Scientist: The target is a Sphingomonas response regulator, possibly just one domain of it: METKPQLLIVDDEPLILMTLVDAFEEAGFSILASSSGANAITHLATRNFAMVVTDIRLGAGPSGWDVARMARQCNPGVVVIYMTGDSGADWVSEGVRSSVIVQKPFALTRMLTVVANLLYTVVPPQHSILTCF

The starting design is a 74-residue minibinder: MSEFIKEQLEELEEIMDSRSEEELDSEDNEPINELAKELFEKFLEKKKKVEIFVDNEGEFAKKMIRSLKELLRQ

Predicted complex (target, then binder):
Amino acid sequence: METKPQLLIVDDEPLILMTLVDAFEEAGFSILASSSGANAITHLATRNFAMVVTDIRLGAGPSGWDVARMARQCNPGVVVIYMTGDSGADWVSEGVRSSVIVQKPFALTRMLTVVANLLYTVVPPQHSILTCF
Amino acid sequence: MSEFIKEQLEELEEIMDSRSEEELDSEDNEPINELAKELFEKFLEKKKKVEIFVDNEGEFAKKMIRSLKELLRQ
């Protein structure tokens, strides 16, 4: 029995969270969604995710930086995508290696393309190209 | 996100068109509250199929209202 890759989606904004859940579910992914970094981290300890898509700022508690670091500790091969509402300047210093950052607002079709490319390619795309979209 | 936002704004417009002037006079954000209720109901339905964890559902609903207000000001 094949299992679909499980994606962790983390965003404290309800509209964004629900929009991403709908889009990724429709695309056939198995999803766990969380509105907080703290909750996301508890699930990282008990689940194996192929990809983590996280907002950087998650309000009180752990940030998307913390979520991604924990995800890589649990699964060094996990794919990490950050979402940001600002310039993303801290990504160079705070982002985990071989991660991607996508600036809000983004088209859902673009996000799905980024996800597919990262999950199904042998070599990940270059970071800088994706930060412009 | 953009498609989700457009769909929600269209629902709000339909609600505002169908509501009486008396209800609109009672509170300016009443149509936003109704849209947020519909979105929260969609969230509850989605939870039946997808594992979705929120720390506090009341705060989640309040954030839906705030986010919709911000979108309408754009």

How does it sit?

Colleague: All the structures and binding effects we discuss are inferred by computation, not measured. The binder's strand, E51 to F53, pairs backbone to backbone with target A33 and S35. Its third helix lays F60, K63, M64, S67 and L68 over the region around target P14 and L15. From its second helix, F43 meets target M18, while K46 forms salt bridges with target D22 and E25.

Scientist: What does the first round, N33R+E51P+F53Y+K63R in the binder, do?

Colleague: It is computed to be strongly unfavorable, with no reliable placement on the target. Binder E51 normally bonds to the backbone of target A33 and forms a salt bridge with target R47. Proline has neither a backbone NH nor a charge, so it may undo both, though the other mutations could contribute.

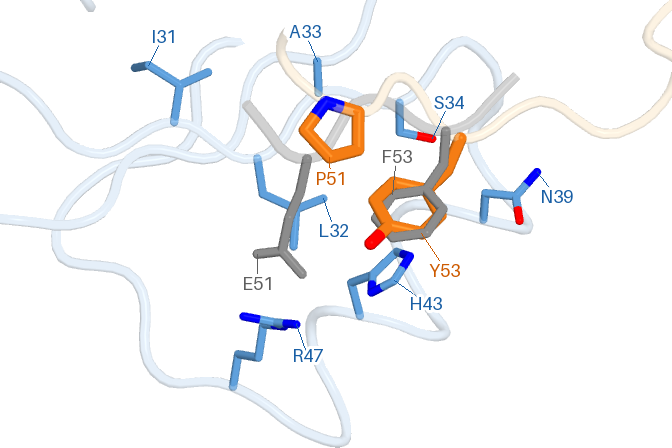
F53Y and E51P near target A33, H43 and R47, with old side chains gray, new ones orange and target residues blue. Each close-up shows one of several predicted models, with close polar atoms joined by dashes; some don't hold up in repeat predictions, and the text doesn't count them.

Scientist: And F4Y+F43D+E51P?

Colleague: This too is computed to be very unfavorable, and the binding mode is unresolved. Besides repeating the strand proline, it replaces the ring against target M18 with a carboxylate, probably costly beside a nonpolar side chain.

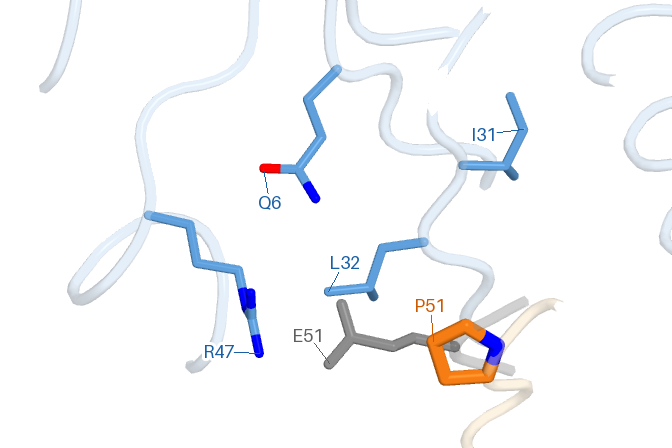
E51P beside target Q6, L32 and R47.

Scientist: What about M1S+L39I+K46H+V50N?

Colleague: The computed effect is about neutral, so the starting design stays. Binder S1 and N50 give up their predecessors' contacts, and the salt bridge to target R47 goes. H46 hydrogen-bonds to target D22 in place of lysine's salt bridges. However, binder I39 reaches target M18, and binder K42 and K49 pair with target D22 and E25, so gains may offset losses.

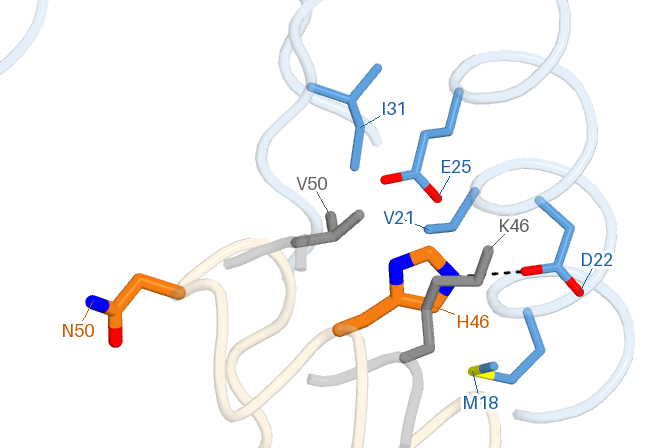
K46H and V50N near target V21, D22 and E25.

Scientist: How does F43L+V50I+V54I+F60L fare?

Colleague: It comes out as strongly unfavorable, without a dependable modelled complex. Binder F43 originally covers target M18, and binder F60 lies against target P14, L17 and S35. Every replacement is hydrophobic, which suggests that size and shape matter as well.

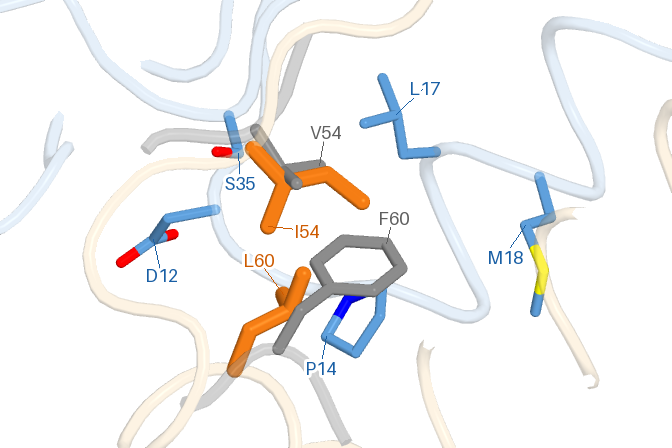
F60L and V54I near target P14, L17 and S35.

Scientist: What happens with F4V+K46W+I52F?

Colleague: That set is computed to be unfavorable, and its position on the target is uncertain. Tryptophan cannot reproduce lysine's salt bridges to target D22 and E25, and phenylalanine may crowd the space where binder I52 meets target M18 and A33.

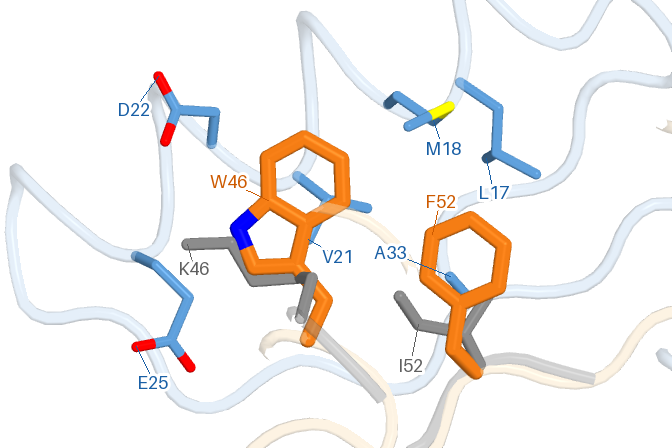
K46W and I52F near target M18, D22, E25 and A33.

Scientist: And K46E+K49E+V50L+E51D?

Colleague: Unfavorable in the prediction, again with no trustworthy arrangement. Binder K46 pairs with target D22 and E25, and binder K49 grazes the latter. Glutamates there would plausibly be repelled by that acidic patch.

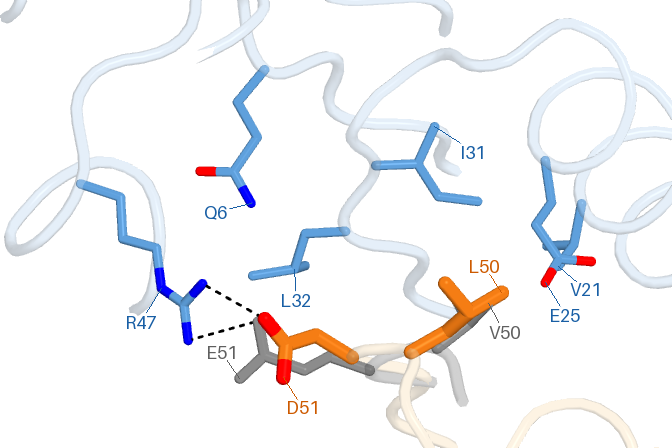
E51D and V50L near target V21, E25 and R47.

Scientist: What does E51D+F60W+K63W+L71P give?

Colleague: A strongly unfavorable computed result, with no settled docking. Aspartate shortens the reach toward target R47, the tryptophans add bulk near target P14, and proline may distort the binder's third helix. Any of these could be responsible.

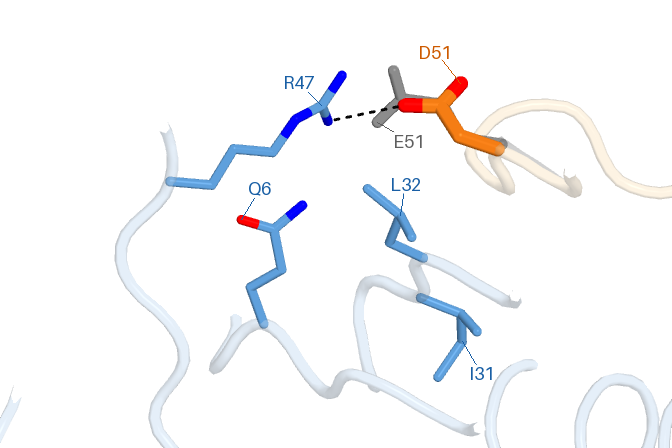
E51D with target Q6, L32 and R47.

Scientist: How about F4N+F53Y+K63Y?

Colleague: It is computed to be highly unfavorable. The new contacts cannot be read with confidence, but the mutations remove the ring against target T19 and the charge paired with target D12, and add a hydroxyl to the ring beside target L32 and H43.

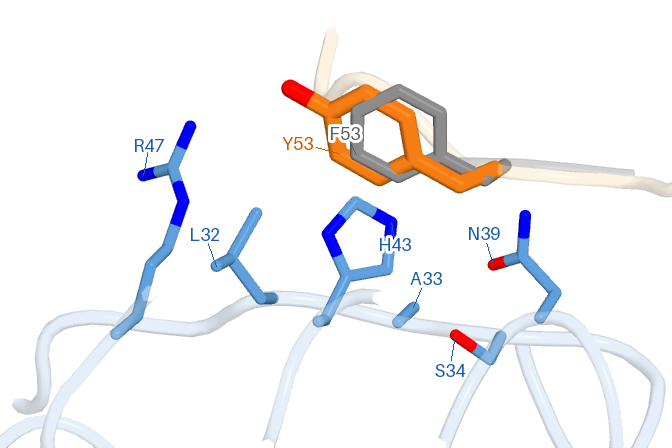
F53Y near target L32, N39 and H43.

Scientist: What comes of P31D+M64F+S67Q?

Colleague: This round is computed to be favorable and becomes the best design so far. Where binder M64 meets only target P14, F64 spans target P14, L15 and M18. Binder Q67 keeps serine's hydrogen bond to target E13 and adds one to the backbone of target L15, while binder D31 makes no lasting contact. Binder F4 and F40 also close onto target M18, although binder K46 lets go of target M18, V21 and D22. Fuller coverage of the nonpolar patch is a likely explanation, but no mutation is tested alone.

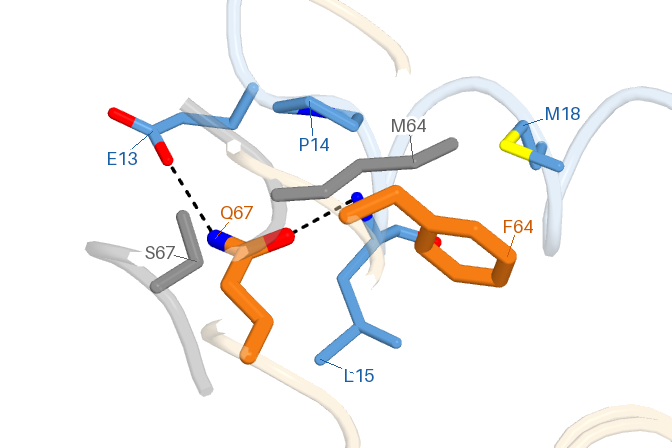
S67Q and M64F beside target E13, P14, L15 and M18.

Scientist: On that design, what does F4Y+K47E+F53Y+K63Y do?

Colleague: The computation finds it very unfavorable and yields no reliable complex. In the best design so far, binder K47 forms salt bridges with target D22 and E25, so reversing its charge probably brings repulsion. Binder K63 also loses the charge that now pairs with target E13.

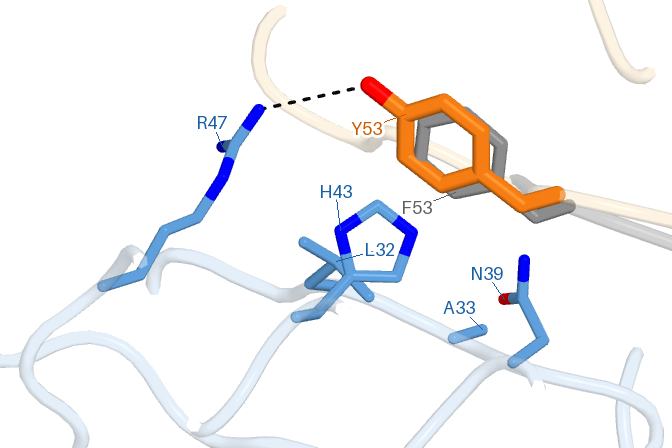
F53Y among target L32, A33, N39 and H43.

Scientist: And S18K+S20G+F53E+E70D?

Colleague: It is computed to be strongly favorable, and all four mutations carry forward into the best design so far. Binder E53 keeps the backbone pairing with target A33 and S35, gives up the ring's contacts with target L32 and N39, and hydrogen-bonds to target H43. Binder D55 gains a hydrogen bond to target N39. A carboxylate may suit this polar corner better than a ring. The other mutations make no persistent target contact, but could still act through the binder's fold.

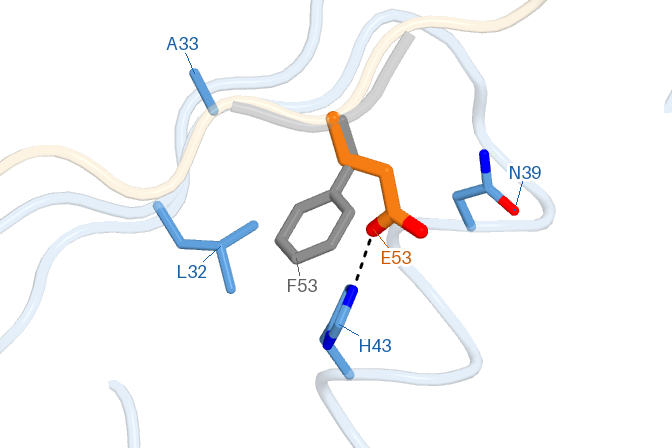
F53E near target L32, N39 and H43.

Scientist: From there, what about Q8I+E53T+V54H?

Colleague: Strongly unfavorable, by computation. Binder I8, like the glutamine, only brushes target M18, and binder T53 retains the strand pairing and the bond to target H43. But binder H54 sits more loosely on target S35 than valine does, and binder D55 loses its backbone bond to that serine. Binder K49 gains a backbone bond to target I31, yet approaches the like charge of target K4. The loops flanking the strand may be seated less well.

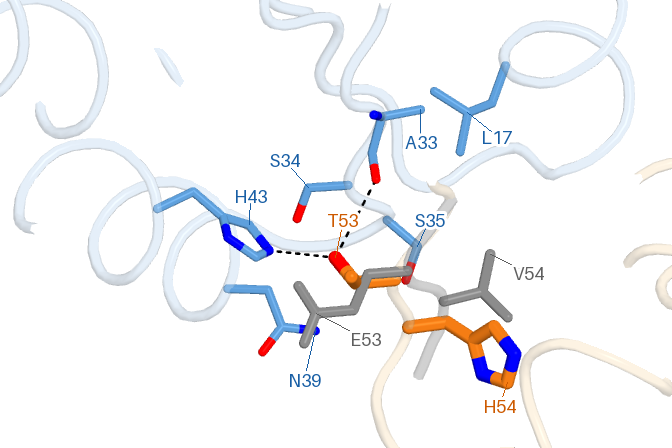
E53T and V54H near target S35, N39 and H43.

Scientist: How does E51Q+I52R+D55N+F60W turn out?

Colleague: It is computed to be very unfavorable, with its placement left unclear. E51Q removes the charge facing target R47, and D55N alters the partner of target S36 and N39. Arginine near target V21, or a larger ring against target P14 and L17, may also fit poorly.

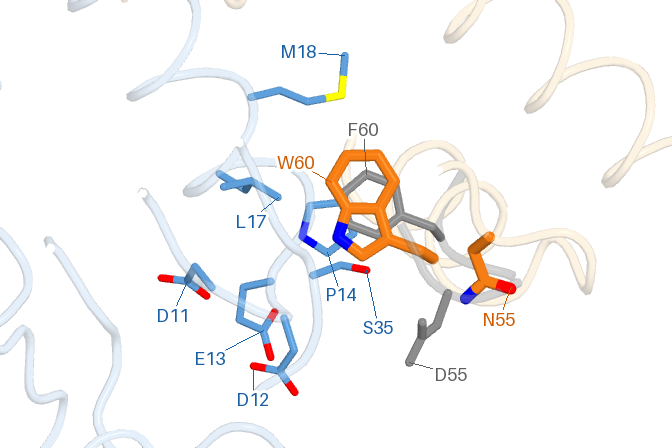
F60W and D55N near target P14, L17, M18 and S35.

Scientist: And Q8F+I52H+E53K+F60M?

Colleague: Here too the prediction is strongly unfavorable and offers no credible docking. Lysine reverses the charge next to target H43, and methionine replaces the ring covering target P14, L17 and M18 with a flexible chain. Both are plausible costs.

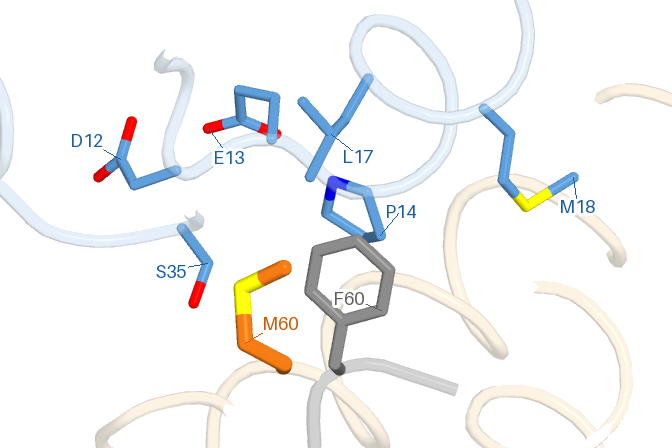
F60M beside target P14, L17 and M18.

Scientist: What is the effect of I52M+E53T+F64W?

Colleague: It is computed to be highly unfavorable. Binder M52 gains closer contact with target V21 and A33, and binder T53 still bonds to target H43. However, binder W64 loses target L15, binder E51 loses its bond to target Q6, and binder V54 leaves target S35. A bigger ring, it seems, need not cover more of the patch.

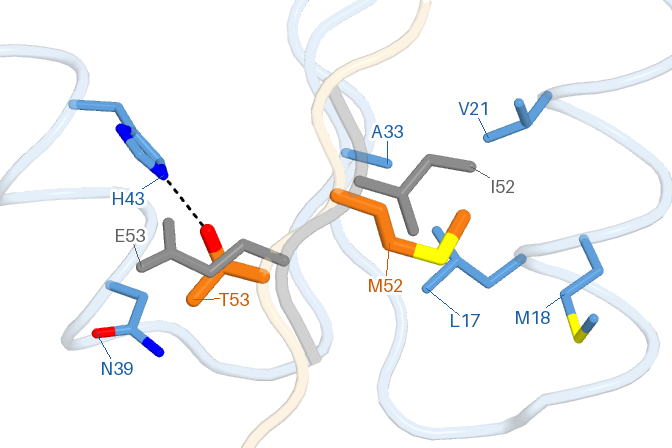
E53T and I52M near target V21, A33 and H43.

Scientist: What about F64L+Q67S+L71I?

Colleague: The computed result is unfavorable. Binder L64 reaches the same target residues as phenylalanine, but S67 lacks glutamine's bond to the backbone of target L15, and binder I71 only skims that leucine. Binder F60 also slips off target M18. A looser third helix may outweigh gains such as the salt bridge from binder K63 to target D12.

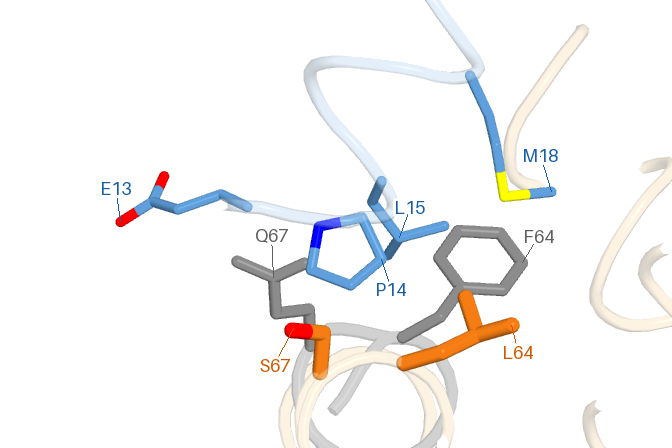
F64L and Q67S beside target P14, L15 and M18.

Scientist: And E53S+F60L+Q67V?

Colleague: That combination is computed to be strongly unfavorable. Binder S53 hydrogen-bonds to target N39 and H43 but loses the backbone pairing with target S35. Binder L60 no longer reaches target L17 or M18, and binder V67 has no side-chain donor for the backbone of target L15. Both strand and helix appear less well anchored.

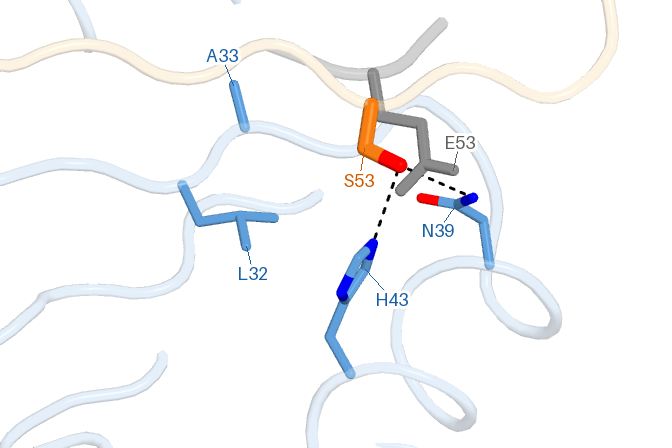
E53S near target A33, N39 and H43.

Scientist: Which design is best overall?

Colleague: The one carrying S18K+S20G+P31D+F53E+M64F+S67Q+E70D, computed to be far more favorable than the start, with a confidently predicted interface: MSEFIKEQLEELEEIMDKRGEEELDSEDNEDINELAKELFEKFLEKKKKVEIEVDNEGEFAKKFIRQLKDLLRQ

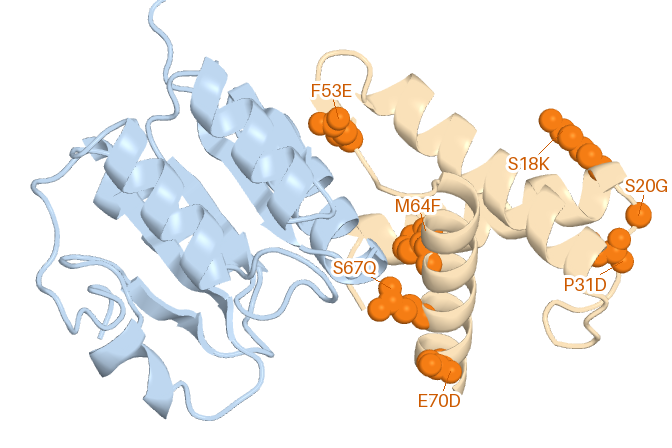
The final complex, with the target pale blue, the binder pale orange and side chains that differ from the start as orange spheres.

Scientist: So what does this target want from a binder?

Colleague: The predictions favor a strand paired with target A33 and S35, with acidic side chains along it and just beyond: binder E51 for target Q6 and R47, binder E53 for target H43, and binder D55 for target S36 and N39. They favor aromatic cover of target P14, L15, L17 and M18, shared among binder F60, F64, F4, F40 and F43, with binder Q67 bonding to the backbone of target L15 and binder L71 against that residue. Target D22 and E25 suit a positive partner such as binder K47, and the flanking loops sit well with binder V50 and V54.

Since mutations come in groups, the warnings are inferences. The predictions go against designs with proline in the strand, acids facing target D22 and E25, or smaller or larger replacements for binder F60 and F64. They also disfavor those with tyrosine, lysine, threonine or serine at binder position 53, even when the hydrogen bond to target H43 survives.